# Nanobody swaps against an ester cyclase

The target is an ester cyclase, and the binder is a nanobody.

Target sequence: MDTIEKNKQTVIAFIQAMFTQGDLSAADTYLAADFVDHDPPLGFGGRDGLRDAAATFRVAFPDWHSDLMFLVAENDLVVEQFVASGTHQGEVMGVPGDGRTVTLPGINIFRLRDGRIVERWGRLDELGLLRQLGLVPTPVEA

Starting nanobody sequence: QVQLVESGGGLVQVGGSLRLSCVVSGSDIILYVLGWYRQAPGKRREMVADINWMLVTKYAGSVKGRFTISRDNAKKTSYLQMNNVKPEDTGVYYCRLSRKGEYWGQGTQVTVSS

A model of the two together, with the target as the first chain:
């Protein structure tokens, strides 16, 4: 398996382990110690920040999982477009869960070095998630 | 034009309490990290407290247990409750709003007197 295919498999395994199976040790397995998150999902960076974001989401959505839509790679970059989803059972922004199902579409860009993820860029629809939960105003149509 | 305006600074005696507020205009704050930083004379600006949009907090070791950060998204406001203040808490306190970039307030002076 060439390096590009190996890098693709690494990203697939990381996403499945941490964001679908809830195995937070995946952060140590797949992320380099010097991992840089350029777009931390909850705003706190680094390897610990991404692990803690996954943990925070799983408290609120115990059945959280991520479905891969597209995976492309070139050189040392892997881009995955996904739709994550879960059921609102724990608190979000101080509001208890009401059992509604939500989705979070997004794109991750990962850079790999020596079989480990060293950088991330992300574009996630967090505001759309909060709207589905009723936690932010829905825009008024003209 | 995003603007951050701090208030609540002033003179406080050792062991006393003070509450800082930061009002944001020109943007909502919903998905932002809100923070408080401080700078004492001759020192670098240092993080005091951060709170993210899922209400997870971080504190500098020197203020943990004494200071509490909170947010009110509807009022676009960040708060820093400072309890049991010490002389080393003296400095200019800046609020910070960050997501992809960052915005800073003008700062408010806190002076702890013995």
């Amino acid at each position: 398996m060439d390096t590009i295919e190996k890098n693709k498999q690494t990203v697939i395994a990381f996403i499945q382990a941490m964001f679908t199976q809830g195995d937070l040790s995946a952060a140590d397995t797949y992320l380099a110690a010097d991992f840089v998150d350029h777009d931390p999902p909850l705003g706190f960076g680094g390897r610990d920040g991404l692990r803690d974001a996954a943990a925070t989401f799983r408290v609120a959505f115990p059945d959280w999982h991520s479905d891969l839509m597209f995976l492309v790679a070139e050189n040392d970059l892997v881009v995955e477009q996904f739709v994550a989803s879960g059921t609102h059972q724990g608190e979000v922004m101080g509001v208890p869960g009401d059992g509604r199902t939500v989705t979070l579409p997004g794109i991750n860009i990962f850079r790999l070095r020596d079989g480990r993820i060293v950088e991330r860029w992300g574009r996630l629809d967090e505001l759309g998630l909060l709207r589905q939960l009723g936690l932010v105003p829905t825009p008024v149509e003209a | 034009q995003v603007q951050l305006v701090e208030s609540g600074g002033g003179l406080v005696q050792v062991g006393g309490s003070l509450r800082l507020s930061c009002v944001v205009s020109g943007s909502d704050i919903i998905l932002y990290v809100l923070g408080w930083y401080r700078q004492a004379p001759g020192k670098r600006r240092e993080m005091v407290a951060d709170i993210n949009w899922m209400l997870v907090t971080k504190y500098a070791g020197s203020v943990k247990g004494r200071f509490t950060i909170s947010r009110d998204n509807a009022k676009k406001t960040s708060y820093l409750q400072m309890n049991n203040v010490k002389p080393e808490d003296t400095g200019v306190y800046y609020c910070r709003l960050s997501r992809k970039g960052e915005y800073w307030g003008q700062g408010t002076q806190v002076t702890v007197s013995s």

Every structure and every outcome below is computed; nothing here has been measured at the bench.

## W53→F + K58→R

I only have budget for variants that improve binding. Does W53→F + K58→R qualify? Both residues sit in the binder's CDR2. W53 hydrogen-bonds to the backbone of the target's P41 and packs against L42, F57, E126 and L130. K58 rests on the target's F44.

It doesn't; predicted binding drops sharply, and the starting design remains the best design so far. The model finds no reliable placement for either new side chain. Phenylalanine is smaller than tryptophan and cannot make a side-chain hydrogen bond, which may be part of the problem, but the two swaps arrive together and the blame can't be divided.

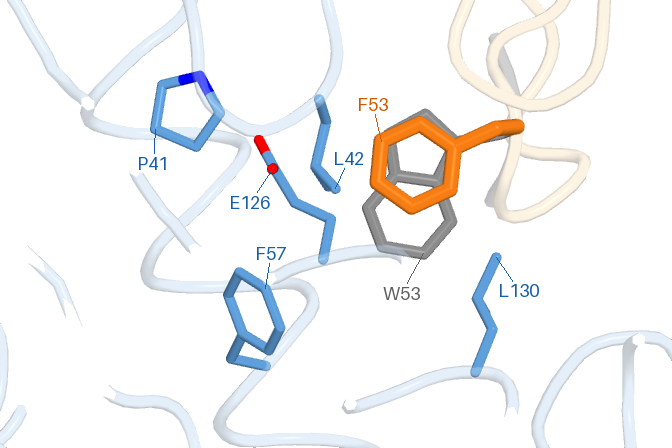
Close-up of W53→F, with the old side chain in gray, the new one in orange and the target's P41, L42, F57, E126 and L130 in blue. Throughout, dashed lines are the polar contacts of just the one model drawn; only those that persist from model to model count as bonds in the text.

## V56→L

Does V56→L weaken the interaction between the binder and the target? V56, in CDR2, packs against the target's F44, an aromatic residue in a loop.

No, the predicted interaction is essentially unaffected, so V56 stays in the best design so far. L56 keeps the contact with F44 and also reaches the target's D52. Leucine is a slightly larger greasy residue doing much the same job, which probably explains why so little changes.

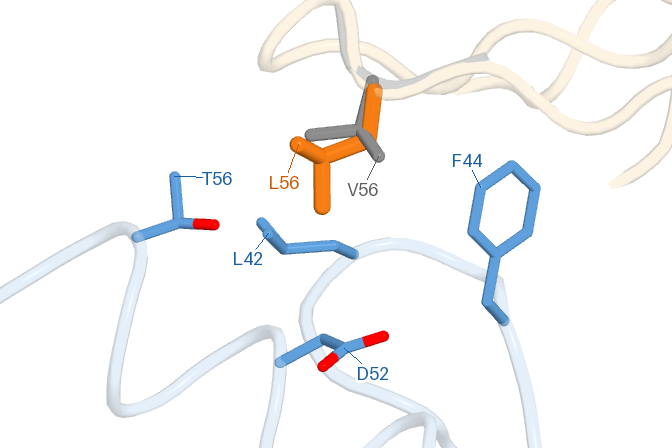
Close-up of V56→L with the target's L42, F44, D52 and T56.

## L31→F + K58→I

Is the L31→F + K58→I mutant worse at binding the target than the best design so far? L31, in CDR1, packs against E126 and L127 on a target helix. K58, in CDR2, lies against the target's F44.

Yes, it is predicted to be far worse, and neither swap is kept. Neither F31 nor I58 settles into a trustworthy position in the model. Phenylalanine is bulkier than leucine and may not suit the space by the helix, but K58 loses its charge in the same mutant, so the cause stays open.

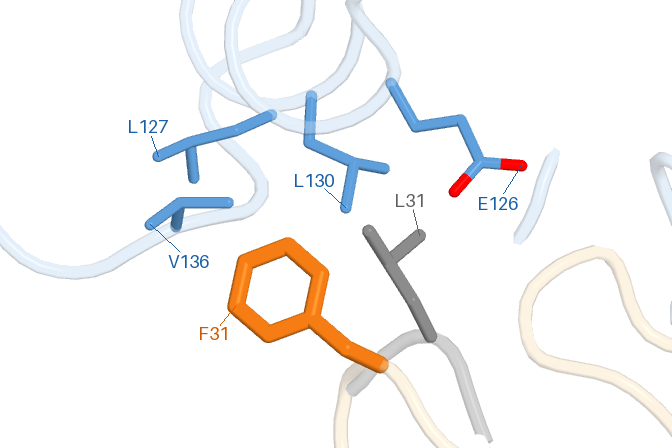
Close-up of L31→F with the target's E126, L127, L130 and V136.

## W53→K

Is W53→K expected to be affinity-enhancing or affinity-reducing? This swap is made alone. The tryptophan it removes bonds to the backbone of the target's P41 and packs across L42, F57, E126 and L130.

It is expected to be strongly reducing, and W53 stays. K53 has no dependable placement in the model. Lysine could in principle pair with the acidic E126, but it gives up the broad aromatic surface that covers L42, F57 and L130, and that loss likely outweighs any gain in charge.

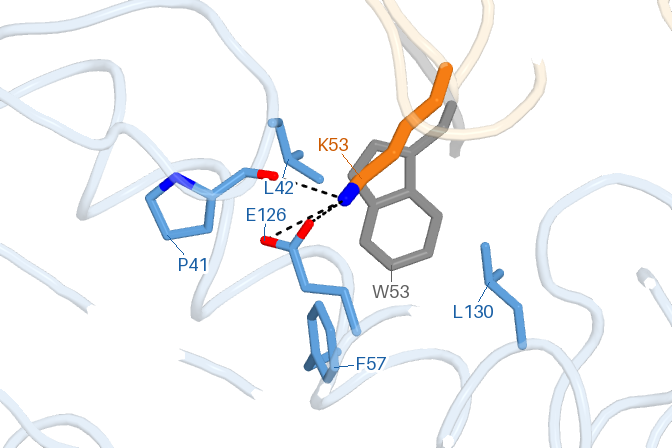
Close-up of W53→K with the target's P41, L42, F57, E126 and L130.

## D50→E

Before I put D50→E on the order sheet, tell me: does it hurt binding to the target? D50 is a CDR2 residue packed against the target's F44. The swap keeps the negative charge and lengthens the side chain.

No, it's predicted to be essentially neutral, and the best design so far keeps D50. E50 still packs against F44. With charge and contact both preserved, a flat result is what one would expect.

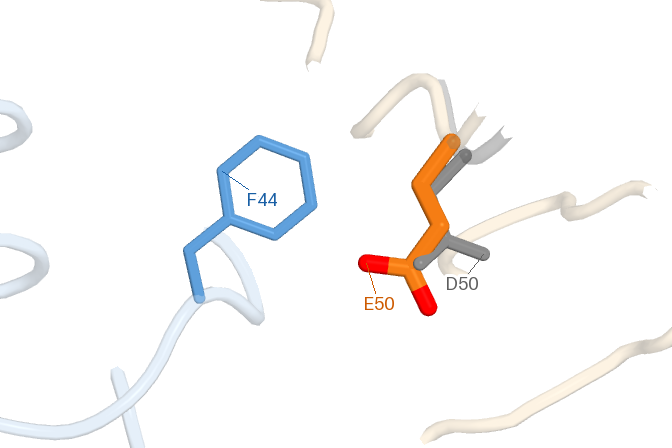
Close-up of D50→E with the target's F44.

## K100→Y + G101→D

Rate K100→Y + G101→D as a modification to the binder's binding. Both positions are in CDR3. K100 forms a salt bridge with the target's D39 but also sits close to R123, which carries the same positive charge. G101 has no lasting contact with the target.

Beneficial, most likely: the mutant is predicted to bind better, and both swaps are carried forward into the best design so far. Y100 packs against D39 and R123, while D101 still makes no steady contact. A neutral aromatic residue gives up the salt bridge but also removes the clash of like charges, which may be a good trade. The contacts reveal no role for D101, though its share can't be ruled out.

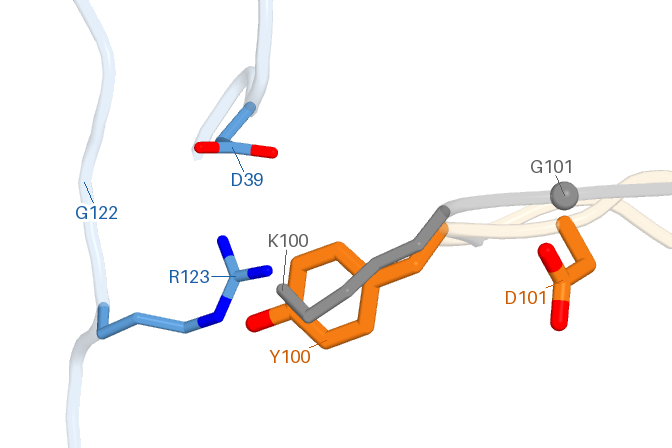
Close-up of K100→Y + G101→D with the target's D39, G122 and R123.

## I51→L + K58→E

I only have budget for variants that improve binding. Does I51→L + K58→E qualify? Both are CDR2 positions. I51 makes only marginal contact with the target's F44, whereas K58 packs against that same residue.

It doesn't; predicted binding goes down, and both original residues stay. L51 touches F44 as lightly as before, and E58 still packs on it. The contacts therefore don't explain the loss. Reversing the charge at position 58 is the more drastic change, but nothing here separates it from the swap at 51.

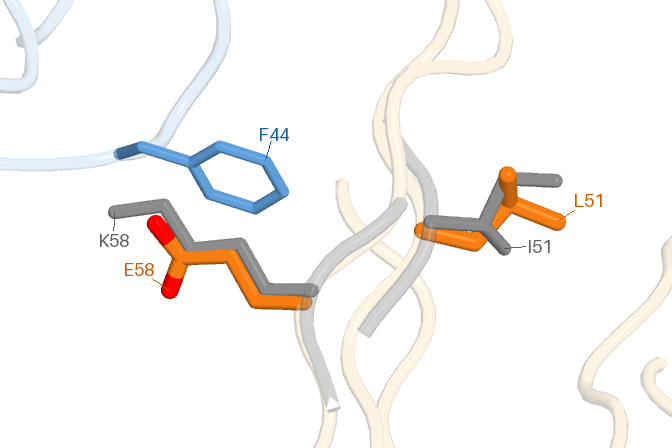
Close-up of I51→L + K58→E with the target's F44.

## V33→L

Does V33→L weaken the interaction between the binder and the target? V33 is in CDR1 and packs against G43 and F44 in a target loop.

No, the predicted interaction tightens, and L33 joins Y100 and D101 in the best design so far. L33 packs against the same two residues. Leucine has a larger hydrophobic side chain than valine, so it may simply cover F44 more fully.

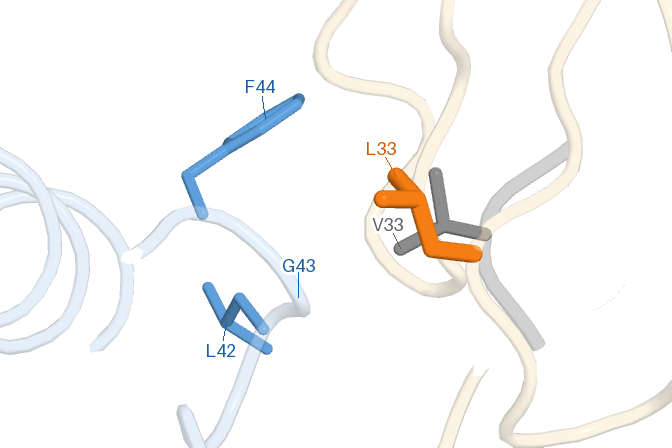
Close-up of V33→L with the target's L42, G43 and F44.

## N52→D

Is the N52→D mutant worse at binding the target than the best design so far? N52, in CDR2, hydrogen-bonds through its side chain to the backbone of the target's L42, and packs against L42 and F44. Aspartate is nearly the same size but carries a negative charge.

Yes, it is predicted to be far worse, so N52 remains. D52 of the binder still packs against L42 and F44, but the hydrogen bond is gone, and nearby V56 loses its own contact with F44. The likely lesson is that the neutral, polar amide matters here, and that matching its size is not enough.

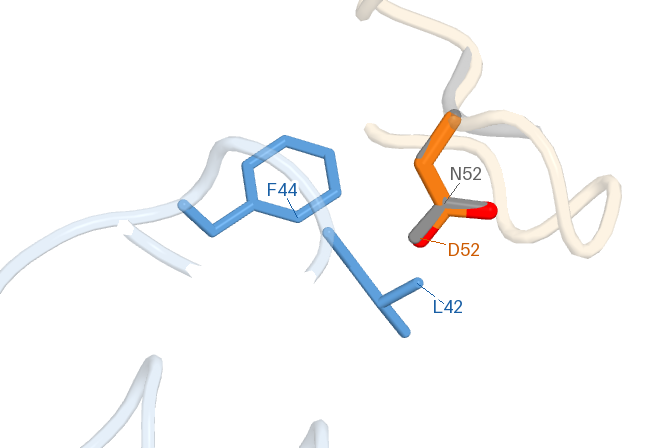
Close-up of N52→D with the target's L42 and F44.

## I30→L + L33→T

Is I30→L + L33→T expected to be affinity-enhancing or affinity-reducing? Both residues are in CDR1. I30 packs against the target's V136, and L33, gained earlier, packs against G43 and F44.

It is expected to be reducing, and the best design so far keeps I30 and L33. L30 actually gains neighbors, packing against M93 and L130 as well as V136. T33, however, makes only glancing contact with L42, G43 and F44. Threonine is smaller and more polar than leucine, so weaker packing at 33 is a plausible cause, though the pair was never split.

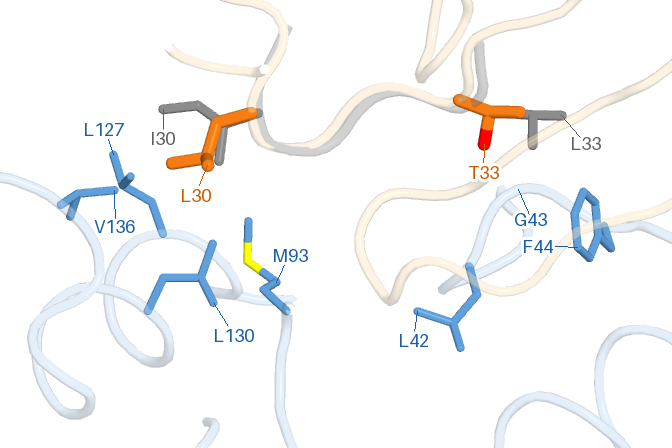
Close-up of I30→L + L33→T with the target's L42, G43, F44, M93, L127, L130 and V136.

## W53→L + L55→Q

Before I put W53→L + L55→Q on the order sheet, tell me: does it hurt binding to the target? W53 makes its hydrogen bond to P41's backbone and packs against L42, F57, E126 and L130. L55, also in CDR2, packs against the target's M93.

Yes, predicted binding suffers badly, and neither swap is kept. L53 holds on to L42 and E126 but loses F57, L130 and the hydrogen bond. Q55 only grazes M93, and neighboring M54 drops its contact with T56. Leucine is greasy but much smaller than tryptophan, which fits the lost contacts; how much Q55 adds to the damage is unclear.

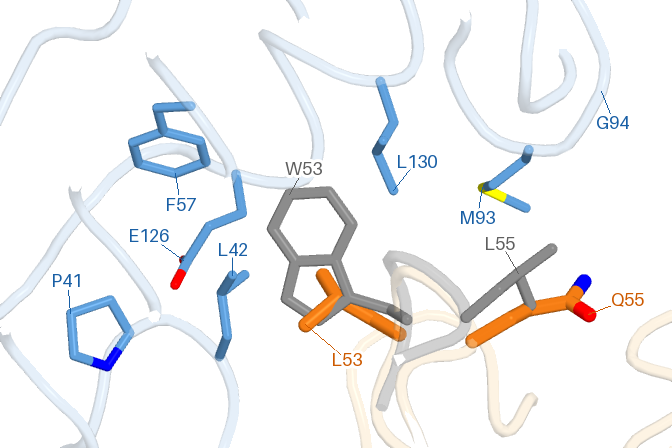
Close-up of W53→L + L55→Q with the target's P41, L42, F57, M93, G94, E126 and L130.

## V56→Q

Rate V56→Q as a modification to the binder's binding. V56 packs against the target's F44, and the swap replaces a greasy side chain with a longer, polar one.

Neutral, most likely: predicted binding is about the same, and V56 stays. Q56 leaves F44 and instead packs against the target's T56, with a hydrogen bond to it. One kind of contact seems to make up for the other, so this position appears tolerant of both greasy and polar residues.

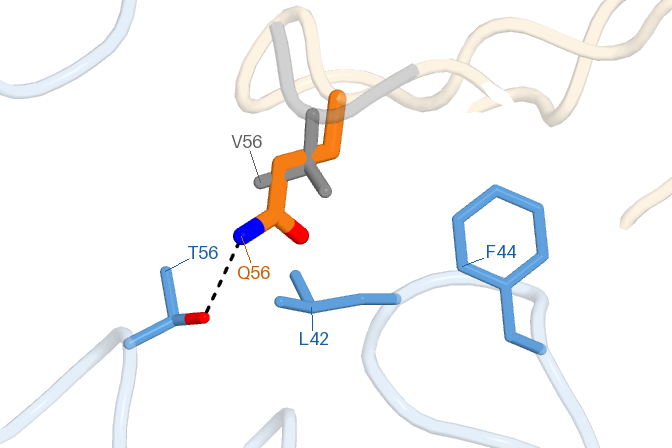
Close-up of V56→Q with the target's L42, F44 and T56.

## L31→M + W53→Y

I only have budget for variants that improve binding. Does L31→M + W53→Y qualify? In the best design so far, L31 packs against E126, L127 and L130. W53 covers L42, F57, E126 and L130 and bonds to the backbone of P41.

It doesn't; predicted binding falls steeply, and both residues stay. The model places neither M31 nor Y53 with confidence. Tyrosine is aromatic and can form hydrogen bonds, but it is smaller than tryptophan, so size may matter at 53. This mutant alone can't say which swap does the harm.

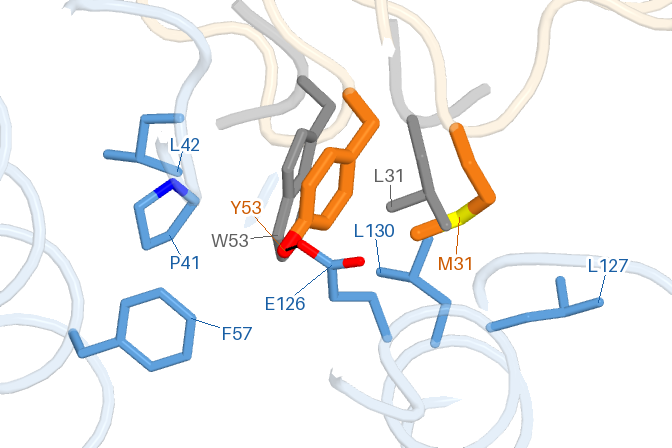
Close-up of L31→M + W53→Y with the target's P41, L42, F57, E126, L127 and L130.

## K58→N + Y100→F

Does K58→N + Y100→F weaken the interaction between the binder and the target? K58 packs against the target's F44. Y100 packs against D39 and R123, and the swap to phenylalanine removes only its hydroxyl group.

Yes, it weakens the predicted interaction severely, and K58 and Y100 stay. Neither new side chain has a position the model can vouch for. Losing a polar group beside two charged residues could be costly, but so could losing the lysine, and the two effects are not separated.

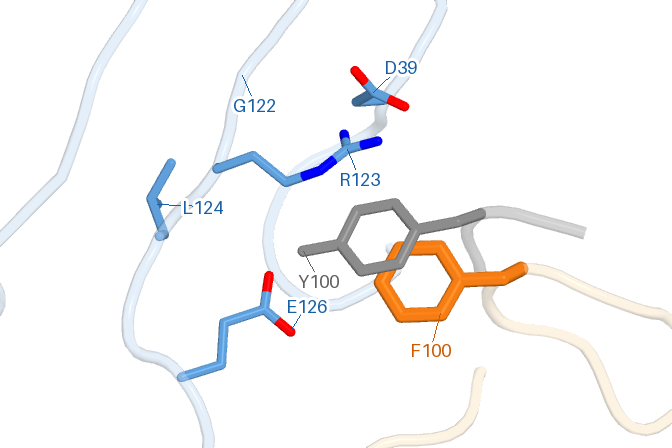
Close-up of Y100→F with the target's D39, G122, R123, L124 and E126.

## L31→M

Is the L31→M mutant worse at binding the target than the best design so far? Here the CDR1 swap stands alone. L31 packs against the target's E126, L127 and L130, and methionine is also hydrophobic, but longer and more flexible.

Yes, it is predicted to be far worse, and L31 stays. M31 keeps E126 and L130 but loses L127. The compact, branched shape of leucine may suit this spot better, though one lost contact seems a thin explanation for so large a drop.

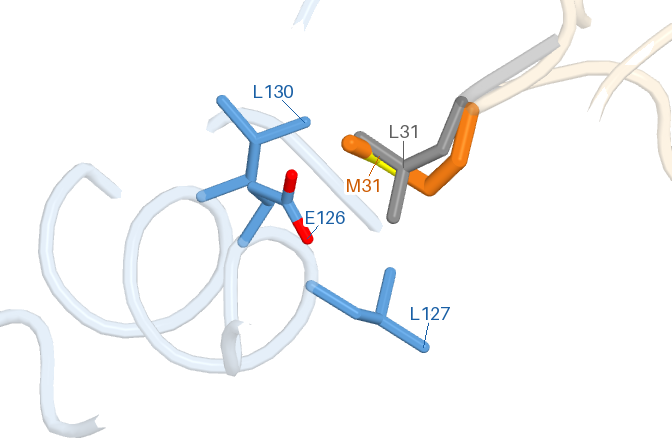
Close-up of L31→M with the target's E126, L127 and L130.

## The best design overall

The best design carries V33→L, K100→Y and G101→D, and is predicted to bind far better than the start.

Final nanobody sequence: QVQLVESGGGLVQVGGSLRLSCVVSGSDIILYLLGWYRQAPGKRREMVADINWMLVTKYAGSVKGRFTISRDNAKKTSYLQMNNVKPEDTGVYYCRLSRYDEYWGQGTQVTVSS

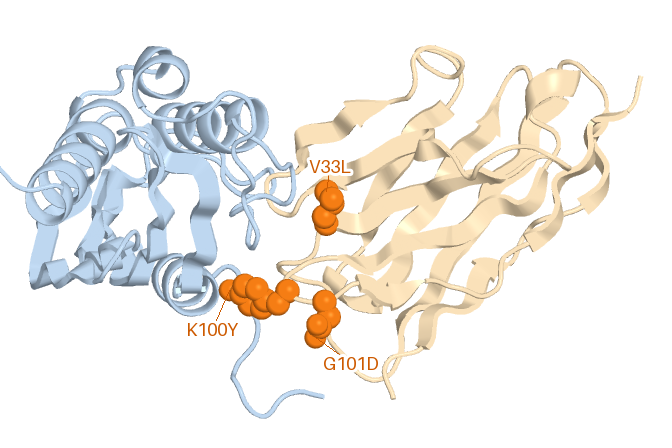
The whole final complex, with the target in pale blue, the binder in pale orange and the side chains that differ from the start shown as orange spheres.

## What this target wants from a binder

The predictions favor a large aromatic anchor at W53, where tryptophan both packs across L42, F57, E126 and L130 and bonds to P41's backbone. Every replacement tried there comes out far worse, and lysine does so on its own. Keep leucine at 31, against the helix residues E126, L127 and L130; methionine alone is enough to spoil the prediction. Keep asparagine at 52 for its hydrogen bond to L42's backbone, and avoid a negative charge there.

Around the target's F44, position 33 favors a hydrophobic side chain, with leucine better than valine; threonine looks poor, but was tried only alongside I30→L. Positions 50 and 56 are more forgiving: glutamate at 50, and leucine or glutamine at 56, change little. K58 is best left alone, since every mutant that replaces it does worse, though always with another swap present.

Near D39 and R123, tyrosine at 100 looks better than lysine, with the caution that it arrived with G101→D. Removing its hydroxyl is risky but untested by itself. At 55, leucine's packing on M93 is worth keeping, although the evidence against glutamine is tangled up with the loss of W53.